# Nanobody substitutions at the interface with a Desulfosarcina adhesin

The target was an adhesin from Desulfosarcina, possibly a single domain of the protein. Its binding site comprised several β-strands, adjoining loops and part of a helix. The binder was a 120-residue nanobody. All structures and outcomes were computed, and none has been tested by experiment.

Target sequence: MLTVTGSAAQAVAEYFKTMEVKPVRIFLSQGCGGRQLAMALDEAKPSDAVVETGGFQFIMDRTLLDQAQSVQIDYADMGFRISSSLELAGGCRGCDTTGCCCS

Starting nanobody sequence: QVQLVESGGGLVQAGGSLRLSCAASGSSIRNYHLGWYRQAPGKQREVVATSFSPGVPLYADSVKGRFTISRDNDKNTVDLQMNNLKPEDTADYYCRAERRDSSGEYYDYWGQGTQVTVSS

Numbering is sequential along each chain and follows no antibody scheme. In the starting model, nanobody CDR2 residues P57 and Y59 formed backbone hydrogen bonds with the target strand running from M39 to L41. Nearby CDR2 side chains lay against target Y15, F27, F80 and I82, while CDR1 reached target M78. In the framework, V47 touched target M19 and K64 formed a salt bridge with target D42.

Every substitution was made in the nanobody. Each design was built on the current lead, the best sequence up to that point, and compared with it.

## CDR1 and CDR2 beside the target's M78 loop

The first design, N31→M/H33→F, altered CDR1, where N31 grazed target M78 and H33 hydrogen-bonded to its backbone. It scored far below the starting nanobody, and no reliable binding arrangement was found. Phenylalanine cannot make histidine's side-chain hydrogen bond, which may have mattered, although the methionine could also have contributed.

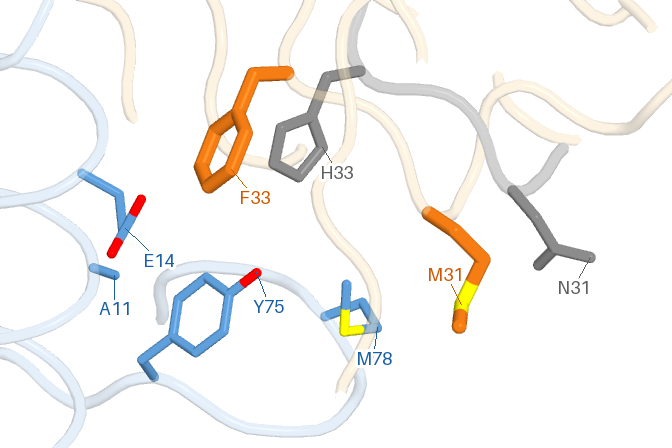
H33→F/N31→M near target Y75 and M78, with old side chains in gray, new ones in orange and target residues in blue. The close-ups each come from a single predicted structure, whose polar contacts are dashed; the discussion ignores those that don't recur across predictions.

P54→F/Y59→V replaced a proline resting on target D77 and a tyrosine that lay against target F27 and paired with the target backbone. The design came out far behind in the prediction, without a dependable complex. Valine would cover much less of F27, and phenylalanine may have been too bulky beside the target loop.

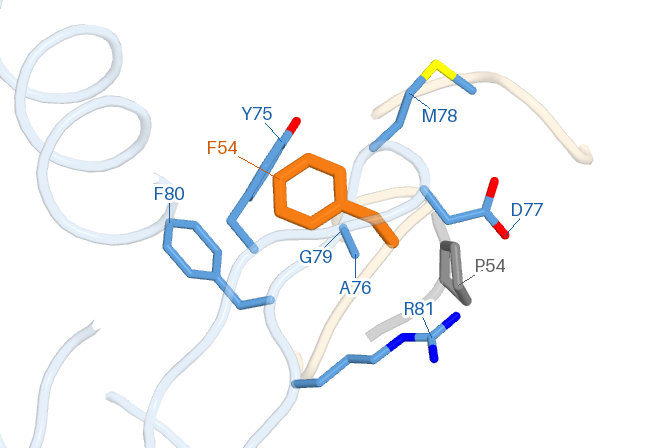
P54→F overlaid on the lead's pose, near target D77, M78 and G79.

P54→W/L58→K/Y59→W changed the same two positions along with L58, which nestled against target Y15, M39 and L41. The modelled interaction became much weaker, and the nanobody's placement was uncertain. Lysine would bring a charge into a largely nonpolar patch, and either tryptophan could have crowded its surroundings.

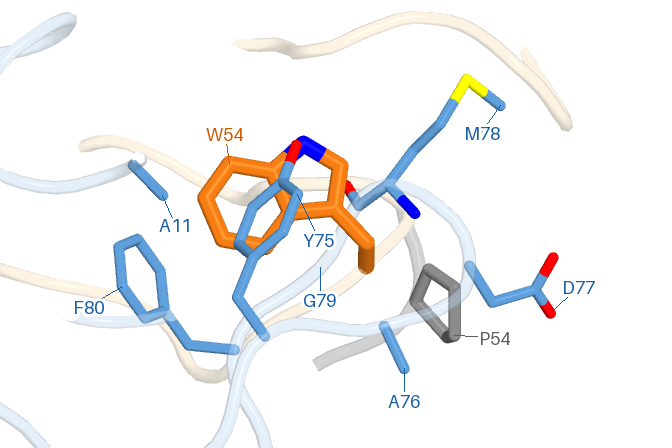
P54→W overlaid on the lead's pose, near target D77, M78 and F80.

In T50→N/S53→A, the outgoing threonine only brushed target Y15, and the serine had glancing contact with target D77, M78 and G79. This design scored above the starting nanobody and became the current lead. N50 hydrogen-bonded to Y15 and lay against it, while A53 settled onto M78 with a hydrogen bond between their backbones. Contact with target A38 passed from nanobody V56 to P57. Firmer contacts at two marginal positions probably explained the gain, though their shares could not be separated.

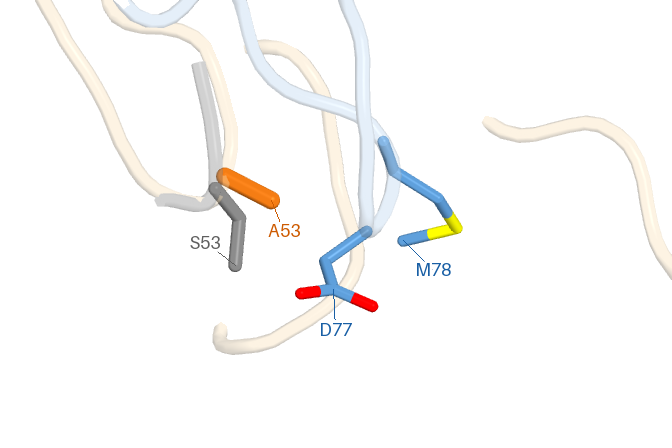
S53→A beside target D77 and M78.

## CDR2 along target F80 and the M39 strand

F52→Y/G55→M involved two neighbors of target F80. Nanobody F52 packed against that ring and target Y15, whereas G55 scarcely reached it. The pair fell far below the current lead and yielded no trustworthy pose. The added hydroxyl may have lacked room or a partner, and methionine may have strained a turn suited to glycine.

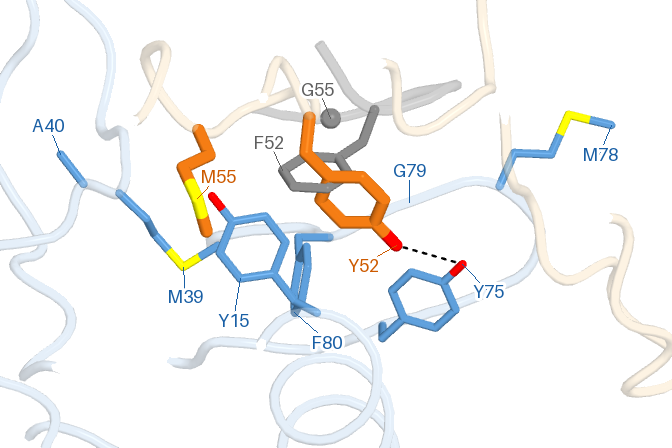
F52→Y/G55→M near target Y15, G79 and F80.

F52→Y/V56→T paired the same tyrosine with a change to V56, which touched target M39, F80 and I82 and hydrogen-bonded to the F80 backbone. The predicted interaction was much weaker, with no well-defined complex. Threonine resembles valine in shape, so the result suggested a cost for placing hydroxyl groups in this hydrophobic cluster, at one position or both.

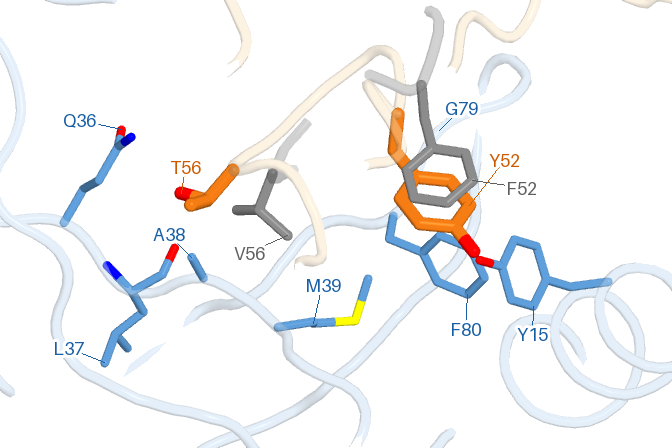
V56→T/F52→Y overlaid on the lead's pose, near target Y15, M39 and F80.

N50→R/F52→I/P54→S altered the hydrogen-bond partner of target Y15, the ring against target Y15 and F80, and the proline lying along target D77 to G79. It finished far behind in the prediction and could not be placed reliably. Arginine's length or the loss of the aromatic ring may have been responsible, but the design did not distinguish among its three substitutions.

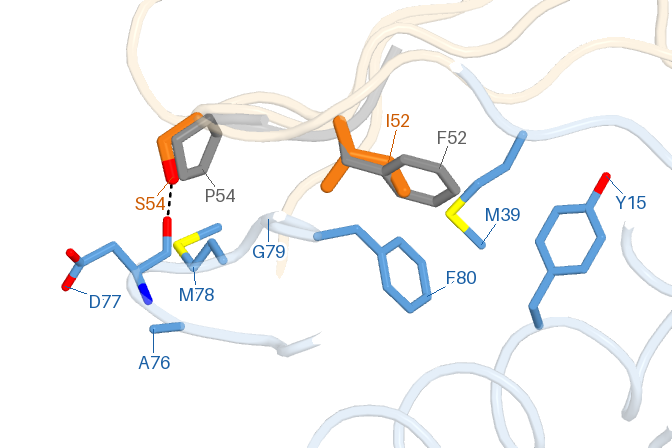
P54→S/F52→I near target Y15, M78 and F80.

G55→F/P57→N replaced the glycine at the edge of target F80 and the proline that sat on target A38 and bonded to the target M39 backbone. The score dropped far below the lead's, and the binding geometry was unresolved. Glycine permits unusual backbone angles and proline restricts them, so exchanging both may have disturbed the shape of CDR2.

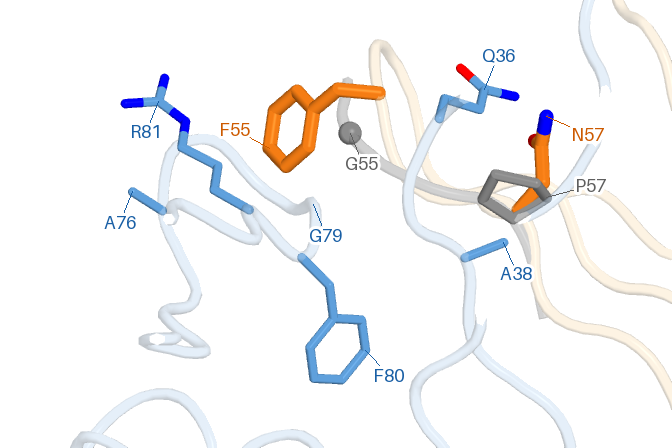
P57→N/G55→F overlaid on the lead's pose, near target Q36, A38 and F80.

P57→I/Y59→L put aliphatic side chains at the positions pairing with target M39 and L41, where the proline also touched target A38 and the tyrosine target F27. The modelled interaction weakened sharply, leaving no credible pose. Hydrophobicity alone appeared insufficient, perhaps because the original rings helped align the two backbones.

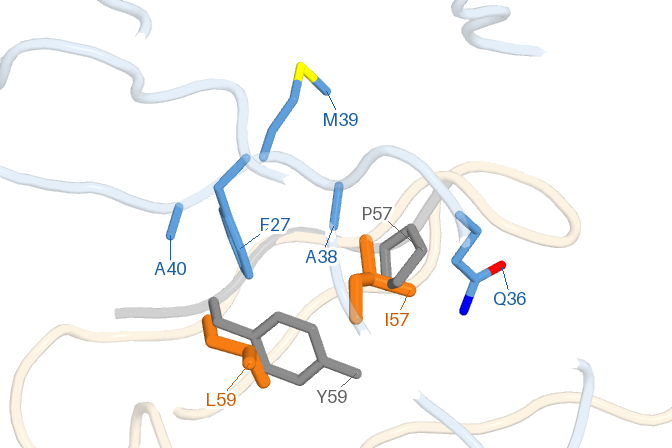
Y59→L/P57→I near target F27, A38 and M39.

V56→M/Y59→F lengthened the side chain among target M39, F80 and I82 and removed the hydroxyl from the ring on target F27. This design also came out far behind in the prediction, with its placement in doubt. Methionine may have overfilled the space valine occupied. No known contact pointed to a role for the tyrosine hydroxyl, and its loss was not tested alone.

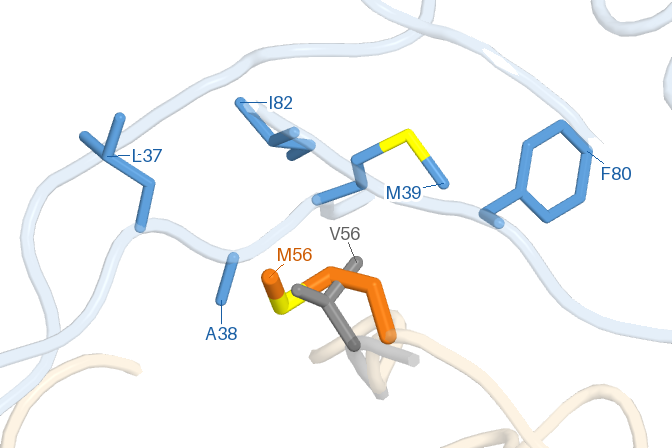
V56→M near target M39, F80 and I82.

## The CDR2 turn, the adjoining strand and CDR3

P54→S/S103→Y/Y106→L combined a change to the proline along target D77, M78 and G79 with changes to two CDR3 residues that made no steady target contact. It scored above the current lead and replaced it.

The nanobody shifted on the target. S54 lay against target M78, bonded to it backbone to backbone, and also hydrogen-bonded to the target F80 backbone. Nanobody F52 gained contact with target G79, and D61 formed a salt bridge with target K22. H33 exchanged its hydrogen bond to M78 for packing, while N50 and F52 stopped packing on target Y15.

Serine offers a backbone NH and a hydroxyl that proline lacks, making it a plausible source of the gain. If so, its earlier poor showing reflected the accompanying N50→R/F52→I. The new CDR3 residues still made no steady contact, but an indirect effect could not be excluded.

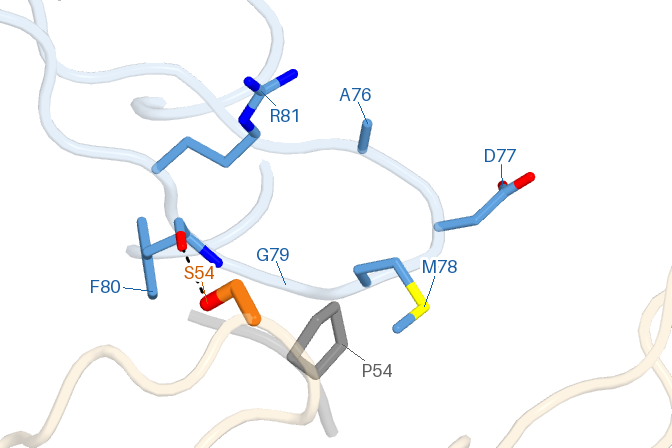
P54→S beside target M78, G79 and F80.

H33→F/L58→F/Y59→K changed the histidine now resting on target M78, the leucine against target Y15, M39 and L41, and the tyrosine on target F27. The modelled interaction was far weaker, and no convincing complex emerged. Flexible, charged lysine was probably a poor replacement for a flat ring, and either phenylalanine may have added to the loss.

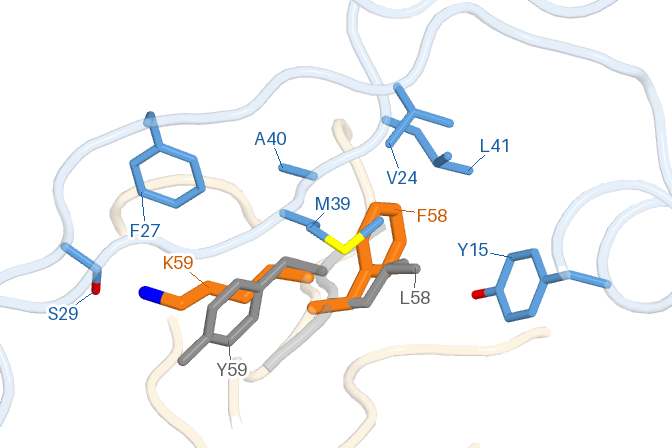
L58→F/Y59→K overlaid on the lead's pose, near target Y15, F27 and L41.

V56→D/L58→I/Y59→V altered three side chains that together covered target Y15, F27, M39, L41, F80 and I82. It scored far below the lead and lacked a dependable pose. Burying aspartate among nonpolar residues was a likely cost, possibly compounded by reduced coverage of F27.

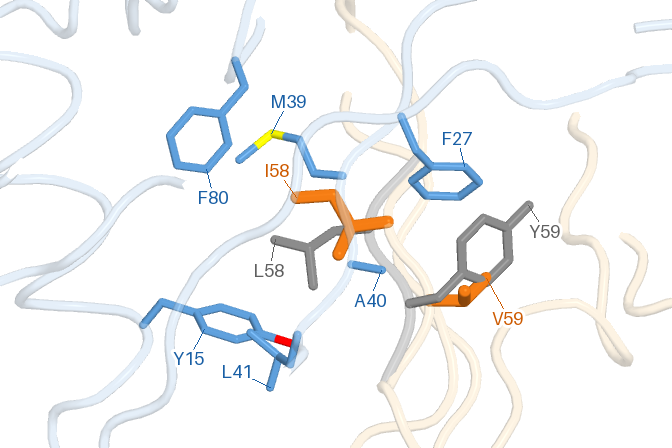
L58→I/Y59→V overlaid on the lead's pose, near target Y15, F27 and M39.

## Positions around target Y15

H33→R/N50→D introduced opposite charges in place of the histidine on target M78 and the asparagine hydrogen-bonded to target Y15. The design came out ahead in the prediction and became the current lead. Both new residues only grazed Y15, the earlier contacts at these positions were gone, and nanobody K64 gained packing against target R25. These contacts did not readily explain the improvement. R33 and D50 might have stabilized each other within the nanobody, but that remained conjecture.

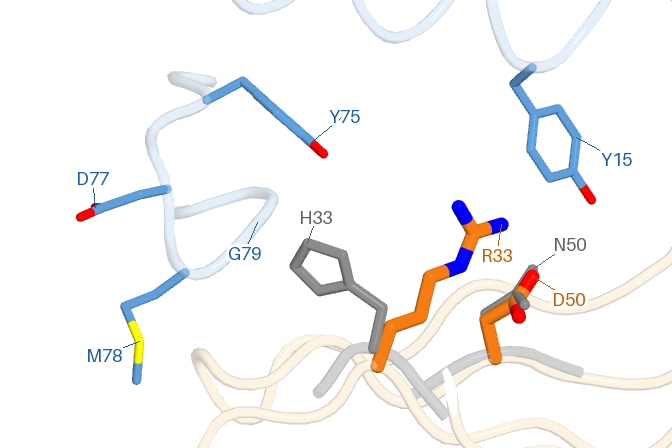
H33→R/N50→D near target Y15 and M78.

D50→E/L58→F enlarged the aspartate at the fringe of target Y15 and the leucine against target Y15 and M39. The design scored far below the current lead. E50 hydrogen-bonded to Y15 and packed on it, F58 reached target L41 as well as Y15 and M39, and nanobody R100 touched target M78. However, A53 and S54 lost their backbone hydrogen bonds to M78, and A53 lost its packing there. The larger side chains may have gained local contacts by displacing the CDR2 turn from a more valuable position.

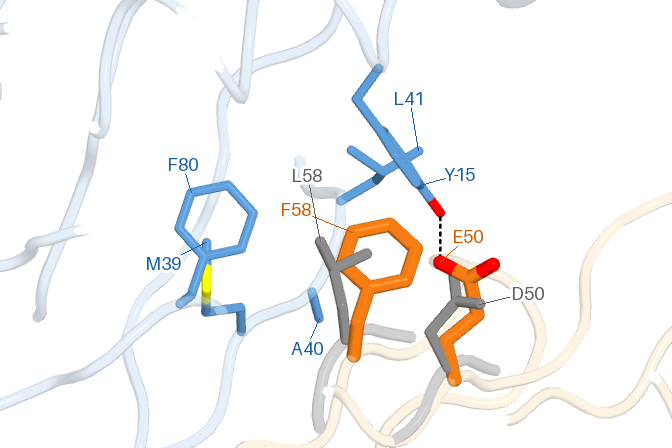
L58→F/D50→E near target Y15, M39 and L41.

F52→L/L58→W shrank the side chain on target G79 and F80 and enlarged the one on target Y15 and M39. The predicted interaction weakened greatly, and the complex was poorly defined. Leucine would give up aromatic packing with F80, while tryptophan probably exceeded the room at position 58.

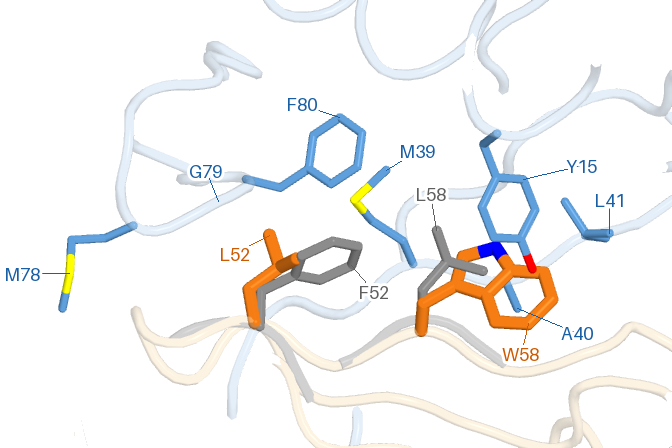
F52→L/L58→W overlaid on the lead's pose, near target Y15, M39 and F80.

P57→L/L58→I replaced the proline on target Q36 and A38 and the leucine on target Y15 and M39. It came out far behind in the prediction. L57 kept the backbone bond to M39 but lost the proline's packing, whereas I58 retained leucine's contacts and added target F80. Nanobody R33 and D50 engaged Y15, and S54 touched target G79. Against this, G55 lost a hydrogen bond to Q36, V56 lost packing on M39 and Y59 lost packing on target A40. The pattern suggested a looser fit along the target strand.

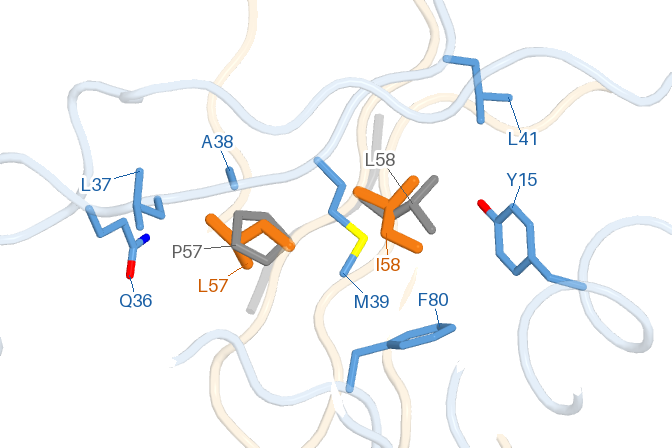
L58→I/P57→L near target Y15, Q36, A38 and M39.

## The resulting complex

The best design overall was the lead established by H33→R/N50→D. Relative to the starting nanobody it carried H33→R/T50→D/S53→A/P54→S/S103→Y/Y106→L. It scored far above the start, and its interface was predicted with confidence.

Final nanobody sequence: QVQLVESGGGLVQAGGSLRLSCAASGSSIRNYRLGWYRQAPGKQREVVADSFASGVPLYADSVKGRFTISRDNDKNTVDLQMNNLKPEDTADYYCRAERRDSYGELYDYWGQGTQVTVSS

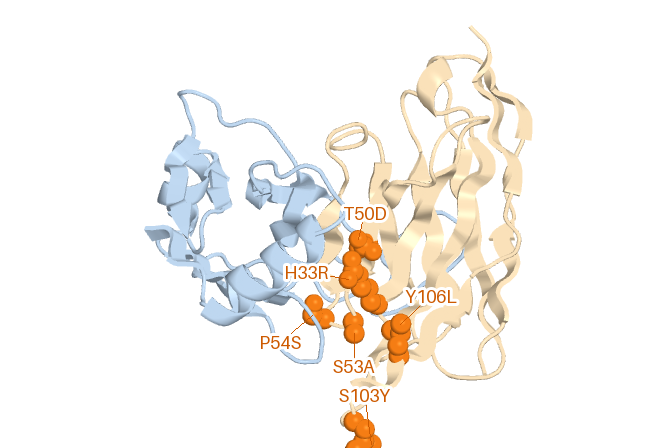
The whole final complex, with the target in pale blue, the nanobody in pale orange and side chains that differ from the start as orange spheres.

## What the predictions favor at this site

CDR2 carried most of the modelled interface. The predictions favored an aromatic F52 against target G79 and F80, a compact nonpolar V56 among target M39, F80 and I82, and L58 against target Y15 and M39. P57 and Y59 paired with the target backbone at M39 and L41, with the tyrosine ring covering target F27 and A40. Every design that changed any of these positions or G55 scored far lower, although none tested a substitution alone.

In the turn, the predictions favored the small residues A53, S54 and G55, which hydrogen-bonded to the backbone of target M78 and F80 and to target Q36. The framework added nonpolar contact from V47 to target M19, and salt bridges from D61 to target K22 and from K64 to target D42. R33 and D50 were favored as a pair for reasons the contacts left unclear, and the CDR3 substitutions had no demonstrated role.

The predictions argued against bulky residues in the turn, polar or charged groups in the hydrophobic cluster, and extra contact with target Y15 gained at the expense of CDR2's fit to the M78 loop and the M39 strand.